User: The target is a Metanogen output domain-containing protein from Bacteria, and the binder is a nanobody; each chain is numbered straight through from its first residue.

Target sequence: MATEEKKKENLLEMLSYTVFGLAQGMWELFGDSSFATSTTIGDMMVARAEKAAGLEVQGETPDEILTEIVRLSVDELGLMEDGKAVFTGDHITIECDHCKGCTMCNGLQSHGVQPFYCSMFCMASSALREGTGHKNRFLSRKYDEGTKTCTIEIQTMQ

Starting nanobody: QVQLQESGGGLVQAGSSLRLACAATGSISSIDAVGWYRQAPGKQRGMVAIILGSGGTNYADSVKGRFTISRDNAKNTVYLQMNSLKPEDTATYYCHATTFEFKGIELYEENYWGQGTQVTVSS

Predicted complex (target, then binder):
Amino acid sequence: MATEEKKKENLLEMLSYTVFGLAQGMWELFGDSSFATSTTIGDMMVARAEKAAGLEVQGETPDEILTEIVRLSVDELGLMEDGKAVFTGDHITIECDHCKGCTMCNGLQSHGVQPFYCSMFCMASSALREGTGHKNRFLSRKYDEGTKTCTIEIQTMQ
Amino acid sequence: QVQLQESGGGLVQAGSSLRLACAATGSISSIDAVGWYRQAPGKQRGMVAIILGSGGTNYADSVKGRFTISRDNAKNTVYLQMNSLKPEDTATYYCHATTFEFKGIELYEENYWGQGTQVTVSS
Repeated sequence: MATEEKKKENLLEMLSYTVFGLAQGMWELFGDSSFATSTTIGDMMVARAEKAAGLEVQGETPDEILTEIVRLSVDELGLMEDGKAVFTGDHITIECDHCKGCTMCNGLQSHGVQPFYCSMFCMASSALREGTGHKNRFLSRKYDEGTKTCTIEIQTMQ
Repeated sequence: QVQLQESGGGLVQAGSSLRLACAATGSISSIDAVGWYRQAPGKQRGMVAIILGSGGTNYADSVKGRFTISRDNAKNTVYLQMNSLKPEDTATYYCHATTFEFKGIELYEENYWGQGTQVTVSS
């Protein structure tokens, strides 16, 4: 009979497999159309982060909004050790340091699944749409194994 | 657990072709990469060709242009087409797979090997 601690570990791992399988299955069925779900995924994740922090994400500019999303991801959720968002014209670059979601994203990308499910992309897309009304297009995700850093590039749509 | 079964080895003349097959069974939905490695007597086991889940391929320099790795997803089988075989290609060829396993929310790789199939190329 498993201990209560081991039961919690087993359940967490089963949920991880469930997310992995859903992402792969959705991509196989819908391809690029899977990105239509990113904002919905992000809505649920931002809402959970806000509840954990006891606040609402605030900001009038894209920079203010994303700075708050990064702060929540680090300080309230423990999703990653550090991060930042940088704006250049209509492009956004999000840098994630030691993100706990990255190994799942790496595995799915090696299976050809584009990261429509990536936590930082989904949360960013949700928050920006809520705060500015603009949609965002995923451009790329790159991971550096040596530094354990992930770089996500997004294009802001008018 | 993943099980790998190689087939297609044999004795052939230099300049001939062979096609190796590696059939995967078990927990195959988590396979990240499948590849072929070879080991000649007295040598270290070395990479020959790898195919990723994304379809990307990588080859050892010594086989580029002669060997082709491919995947048949319906059969869960990876093939190595070996053309223009040379005596230097003589080795035991091993199928290798990496799979993903979670510890918490983090994904880790595990390694599996087949039993090997002999390829002998005579001059």

Structures and binding outcomes here are all computed, not measured, so every effect on binding is a prediction. Take the first mutant: glycine 53 to histidine in the second binding loop (CDR2), with leucine 107 to histidine in the third (CDR3). Would this pair tighten or loosen the predicted grip on the target?

Expert: Neither, likely; the mutant is predicted to bind about as well as the start, which stays the running best. Neither design has a confidently modelled pose, so there are no reliable contacts at Gly53 or Leu107, before or after, to explain the tie.

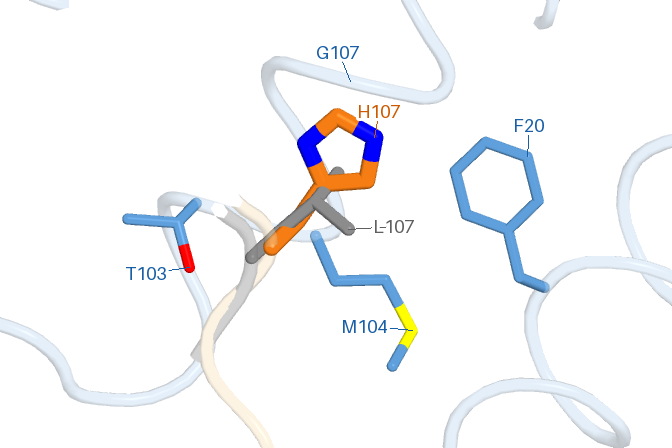
Leucine 107 to histidine, near target Phe20, Thr103, Met104 and Gly107; the old side chain is gray, the new one orange and the target's residues blue. Here and below, any dashes link polar atoms that lie close in one sampled model; the text counts only contacts that most of the models share.

User: Next, leucine 52 to arginine in CDR2 and leucine 107 to isoleucine in CDR3. Does the binder bind the target better with both?

Expert: No, worse, by prediction, so neither change is kept. Again there is no confident pose for either design. The contacts can't say whether the charged arginine, the reshaped nonpolar side chain at 107, or both are to blame.

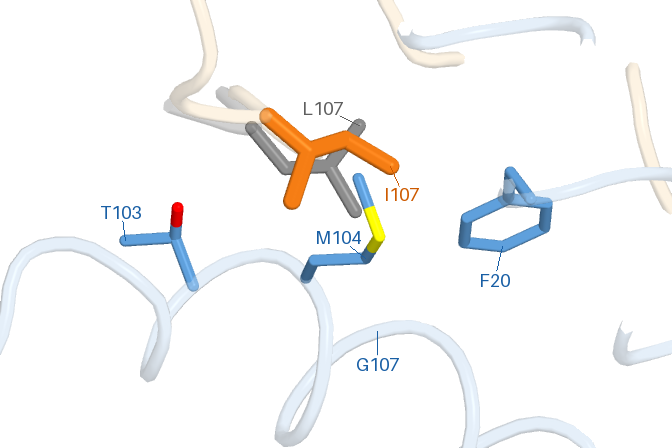
Leucine 107 to isoleucine, with target Phe20, Thr103, Met104 and Gly107.

User: Now aspartate 32 to serine in CDR1 and isoleucine 105 to phenylalanine in CDR3. Are these expected to increase the affinity of the binder for the target?

Expert: Yes, an increase is expected, and both changes carry forward in the new running best. This mutant has a confidently modelled interface, in which Phe105 lies against target Lys100, Gly101 and Met104, while Ser32 only grazes target His111. Swapping aspartate for serine removes a negative charge, and phenylalanine brings a larger nonpolar surface. Either could matter, but with no trustworthy starting pose, the gain can't be divided between them.

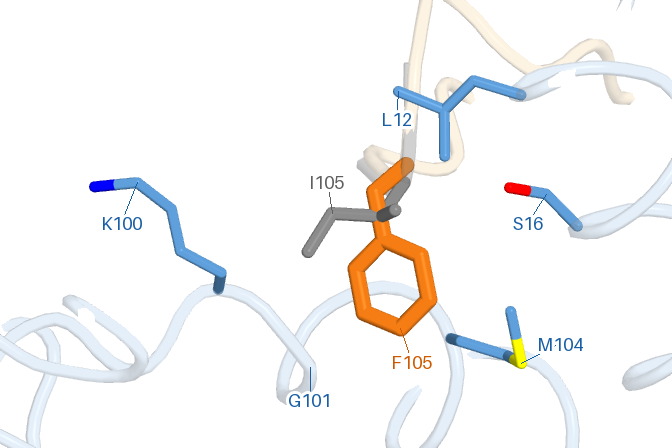
Isoleucine 105 to phenylalanine, with target Leu12, Ser16, Lys100, Gly101 and Met104.

User: Back to CDR2, with one change: leucine 52 to threonine. Is predicted binding impaired by it?

Expert: Yes, impaired, so Leu52 stays. In the running best, Leu52 packs against target Gln24 and His111; with Thr52 the confident pose is gone, and no contact can be assigned. A likely reason is that threonine is smaller and more polar, offering less nonpolar surface. As the only change, it points to Leu52 directly.

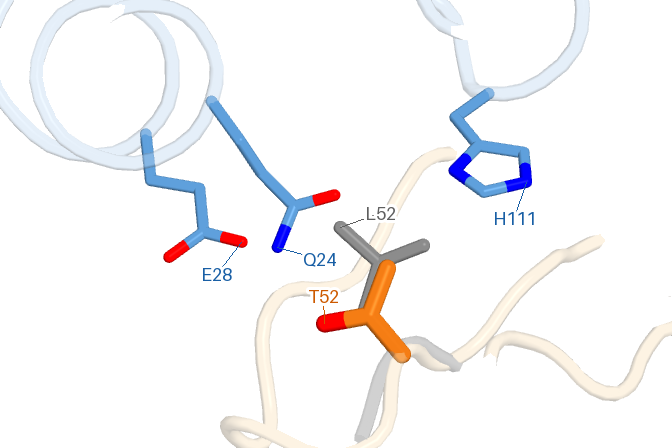
Leucine 52 to threonine, laid onto the earlier design's pose, with target Gln24, Glu28 and His111.

User: Three changes together: leucine 52 to arginine in CDR2, then phenylalanine 102 to tyrosine and leucine 107 to proline in CDR3. Rank this mutant against the running best: which is predicted to bind the target more strongly?

Expert: The running best, by a large margin, and it stands. There, Leu52 covers target Gln24 and His111. Phe102 nestles among target Ser16, Tyr17, Phe20 and Met104, and its backbone hydrogen-bonds to Tyr17. Leu107 contacts target Phe20, Thr103 and Met104, with a backbone hydrogen bond to Thr103. The mutant keeps no confident pose. Proline has no backbone N–H to donate, and arginine puts a charge where a nonpolar side chain sat; either may contribute, but the changes can't be separated.

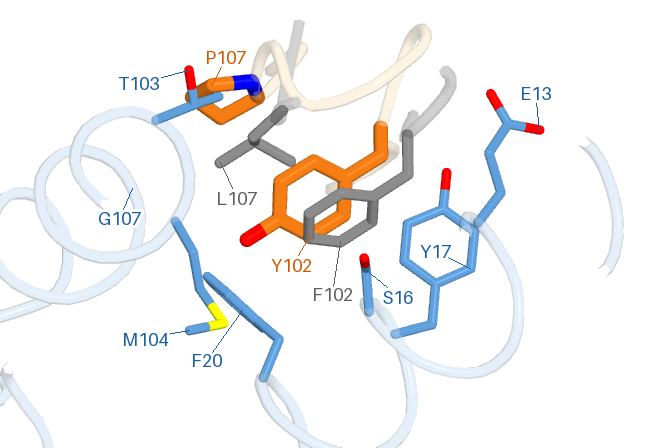
Phenylalanine 102 to tyrosine and leucine 107 to proline, with target Ser16, Tyr17, Phe20, Thr103 and Met104 among the residues drawn.

User: Then asparagine 58 to threonine in CDR2 with phenylalanine 105 to isoleucine in CDR3. Would they tighten or loosen the predicted grip?

Expert: Neither, likely; the two designs are predicted to be about equal, and the running best keeps Asn58 and Phe105. Asn58's side chain hydrogen-bonds to the backbone of target His111, and Thr58 makes no lasting contact. Ile105 trades Phe105's contacts with target Lys100, Gly101 and Met104 for Leu12 and Lys100. Perhaps the losses are small or offset by the new contact; the pair doesn't show which.

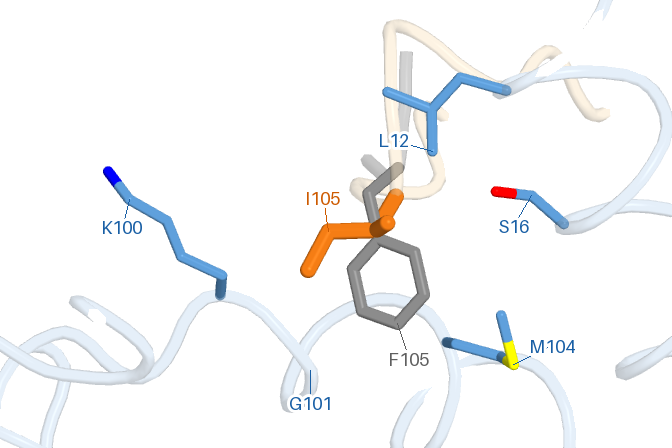
Phenylalanine 105 to isoleucine, with target Leu12, Ser16, Lys100, Gly101 and Met104.

User: A single change in CDR2: glycine 56 to phenylalanine. Does the binder bind the target better with it?

Expert: Yes, far better, according to the prediction, and Phe56 joins the running best. Gly56 has no side chain and just brushes target Glu28. Phe56 lies against both Trp27 and Glu28 of the target, and elsewhere the binder's Glu109 gains a hydrogen bond to target Ser110. The likely reason is that an aromatic ring gives Trp27 a broad nonpolar partner where there was none.

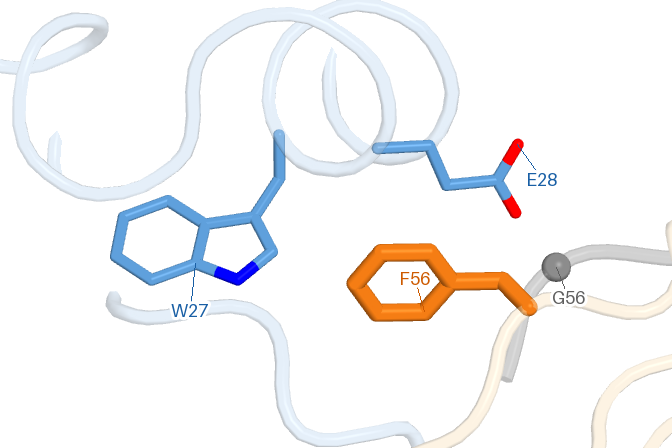
Glycine 56 to phenylalanine, with target Trp27 and Glu28.

User: In CDR3, phenylalanine 102 to histidine and phenylalanine 105 to leucine. Is this pair expected to increase affinity?

Expert: No; a large decrease is expected, and both phenylalanines stay. Phe102 still packs among target Ser16, Tyr17, Phe20 and Met104 and holds its backbone hydrogen bond to Tyr17, whereas Phe105 now makes only light contact with Leu12, Ser16 and Thr103. Neither replacement has a confident pose. Histidine is more polar than phenylalanine, which may suit that largely nonpolar pocket poorly, but the pair doesn't isolate position 102.

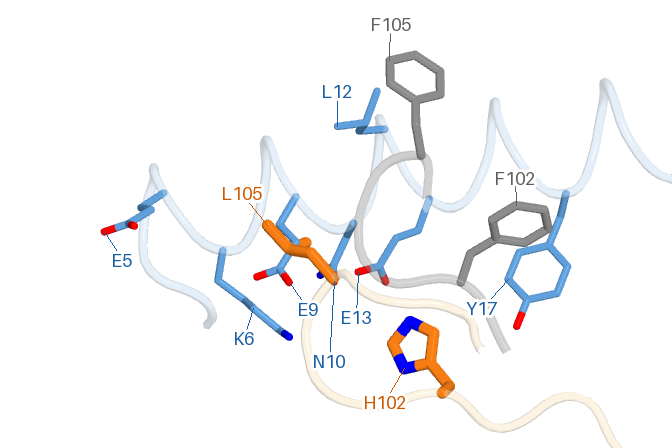
Phenylalanine 102 to histidine and phenylalanine 105 to leucine, laid onto the earlier design's pose, with target Leu12, Glu13 and Tyr17 among the residues drawn.

User: Phenylalanine 105 to isoleucine again, this time alone and with Phe56 present. Is predicted binding impaired?

Expert: No, it's preserved at about the same level, and Phe105 remains in the running best. Phe105's light touches on target Leu12, Ser16 and Thr103 give way to Ile105 packing against Leu12 and Lys100. Both side chains are nonpolar, which may be why the position tolerates either.

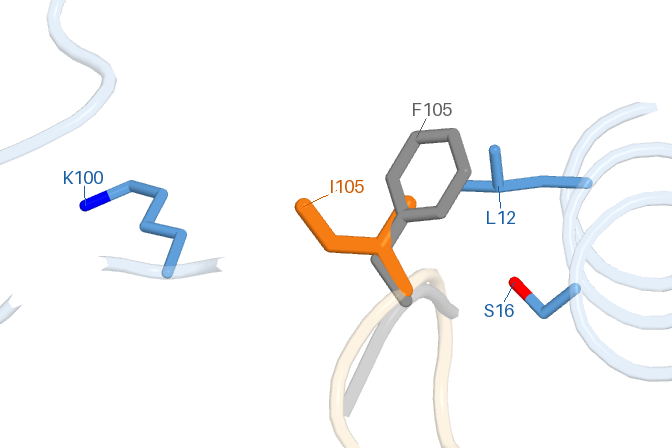
Phenylalanine 105 to isoleucine, with target Leu12, Ser16 and Lys100.

User: Two CDR2 changes: leucine 52 to aspartate and serine 54 to asparagine. Rank the mutant against the running best: which is predicted to bind more strongly?

Expert: The running best, by far, so both changes are dropped. It has Leu52 against target Gln24 and His111, and Ser54 hydrogen-bonded to target Glu28. The mutant has no confident pose. Aspartate is a probable culprit, since it swaps a nonpolar side chain for a negative charge, but asparagine's share is unknown.

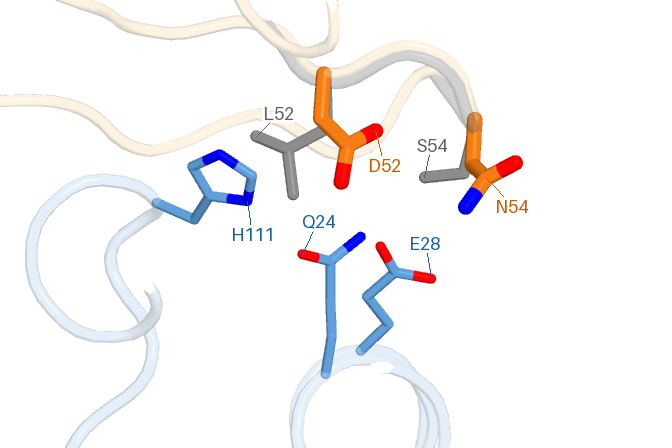
Leucine 52 to aspartate and serine 54 to asparagine, laid onto the earlier design's pose, with target Gln24, Glu28 and His111.

User: Phenylalanine 105 to isoleucine once more, now with asparagine 111 to histidine, also in CDR3. Would the pair tighten or loosen the predicted grip?

Expert: Tighten it, and both changes carry forward. Ile105 again packs against target Leu12 and Lys100. The binder's Asn111 had no lasting contact, and its replacement, His111, only skims target Ser110. The binder's Glu106 also comes to rest against target Lys100, a pairing of opposite charges. Since isoleucine 105 alone made no difference, the gain seems to depend on the histidine, though its own contact is slight and it isn't tested alone.

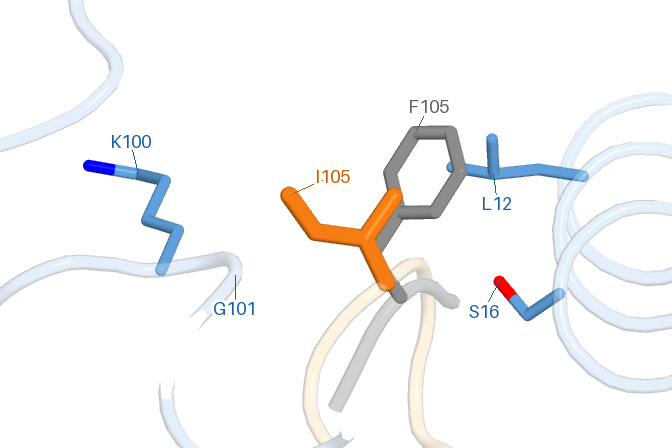
Phenylalanine 105 to isoleucine, with target Leu12, Ser16, Lys100 and Gly101.

User: Serine 54 to isoleucine, alone, in CDR2. Does the binder bind the target better with it?

Expert: No, far worse, by prediction, so Ser54 stays. Ser54 hydrogen-bonds to target Glu28; Ile54 packs against target Gln24 instead. Isoleucine's side chain can't hydrogen-bond, which probably leaves Glu28 poorly served. Other contacts go too: Ser32's hydrogen bond to target His111, Leu107's packing on target Gly107, and Glu109's hydrogen bond to target Ser110.

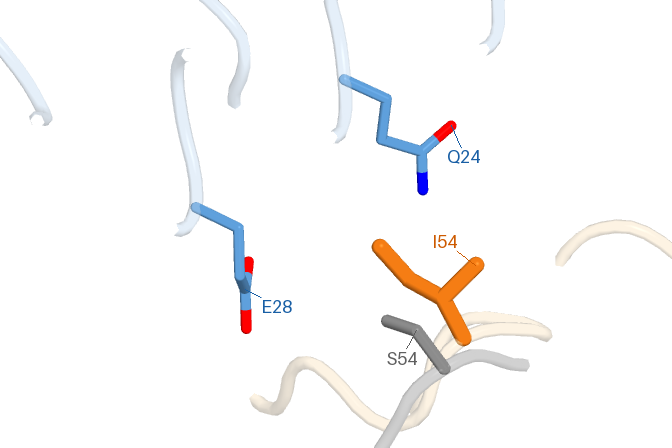
Serine 54 to isoleucine, with target Gln24 and Glu28.

User: Phenylalanine 56 to leucine, alone, in CDR2. Is it expected to increase affinity?

Expert: No; a large decrease is expected, and Phe56 stays. Phe56 packs against target Trp27 and Glu28, while Leu56 merely brushes Glu28. Leucine is nonpolar but smaller and not aromatic, so it probably makes a poorer partner for Trp27. The same three contacts made by Ser32, Leu107 and Glu109 disappear here as well.

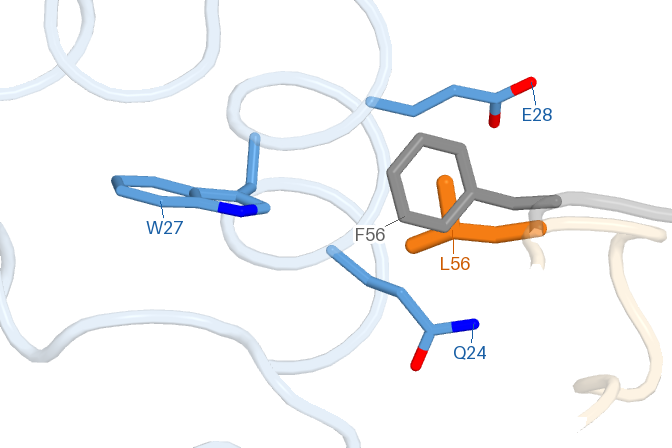
Phenylalanine 56 to leucine, with target Gln24, Trp27 and Glu28.

User: Three changes: isoleucine 31 to phenylalanine and valine 34 to methionine in CDR1, and asparagine 58 to threonine in CDR2. Is predicted binding impaired?

Expert: Not at all; it's enhanced, and all three carry forward. Positions 31 and 34 have no lasting target contact before or after. Asn58 only grazes target Gly112, whereas Thr58 packs against it, and the binder's Ile50 gains packing on target His111. Those contacts may account for the gain, but the three changes aren't separated.

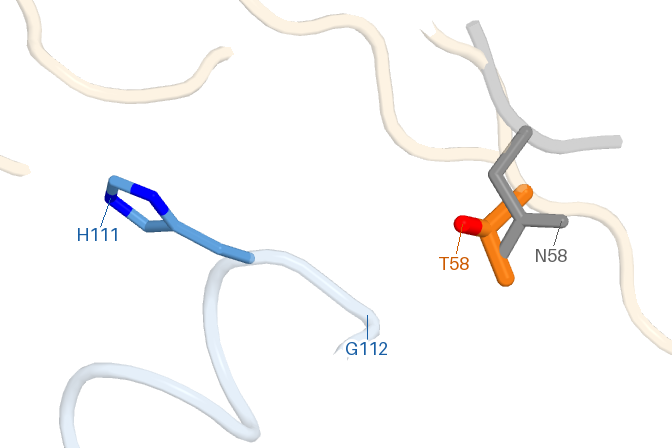
Asparagine 58 to threonine, with target His111 and Gly112.

User: Phenylalanine 56 to methionine, alone, in CDR2. Rank it against the running best: which is predicted to bind more strongly?

Expert: The running best, plainly, so Phe56 is kept. Met56 still packs against target Trp27 and Glu28, and the binder's Phe100 even gains contact with target His111, though Glu109 loses its packing on target Gly107. The contact list alone doesn't settle it; methionine's lack of an aromatic ring to set against Trp27 is a plausible reason.

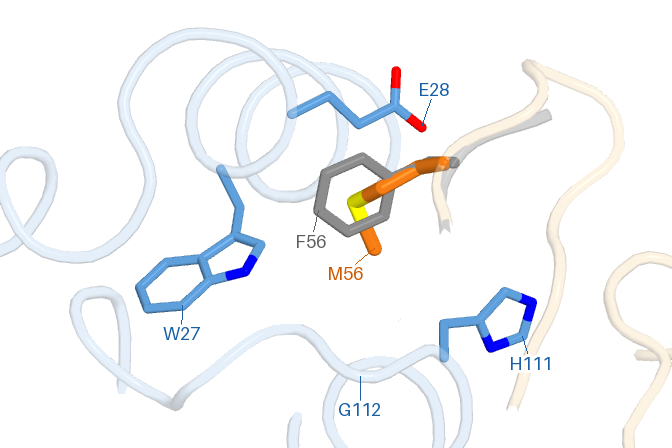
Phenylalanine 56 to methionine, with target Trp27, Glu28, His111 and Gly112.

User: Which design is best overall, and what does this target want from a binder?

Expert: The best is the running best as it now stands, predicted to bind far more strongly than the start. It carries Phe31, Ser32, Met34, Phe56, Thr58 and His111, with isoleucine back at 105.

Final sequence: QVQLQESGGGLVQAGSSLRLACAATGSISSFSAMGWYRQAPGKQRGMVAIILGSGFTTYADSVKGRFTISRDNAKNTVYLQMNSLKPEDTATYYCHATTFEFKGIELYEEHYWGQGTQVTVSS

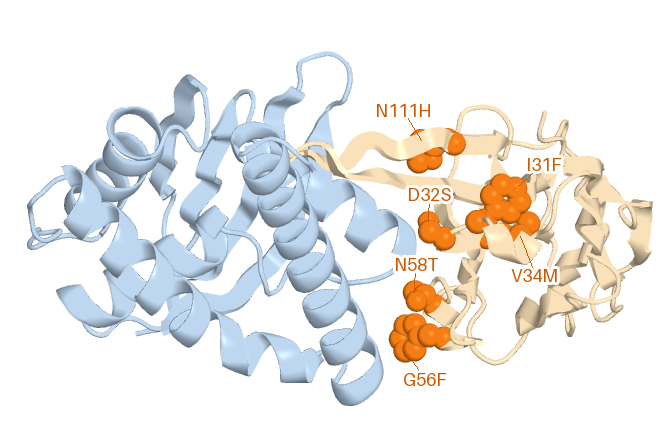
The whole final complex, target pale blue and binder pale orange, with the side chains that differ from the start as orange spheres.

The predictions favor a CDR2 that meets the target's Gln24–Glu28 stretch with three distinct side chains. Position 56 wants an aromatic phenylalanine against Trp27; glycine, leucine and methionine all fall short. Position 54 wants a small hydrogen-bonding serine for Glu28, not a greasy isoleucine. Position 52 wants leucine against Gln24 and His111; threonine alone weakens predicted binding, and the mutants with arginine or aspartate there also lose.

In CDR3, Phe102 and Leu107 fill the nonpolar surface around target Phe20 and Met104. Keeping them looks wise, though their replacements were never tested alone, and histidine at 107 made no difference before a confident pose existed. Position 105 accepts isoleucine or phenylalanine. Serine at 32, threonine at 58 and histidine at 111 accompany gains, but their separate worth remains unproven.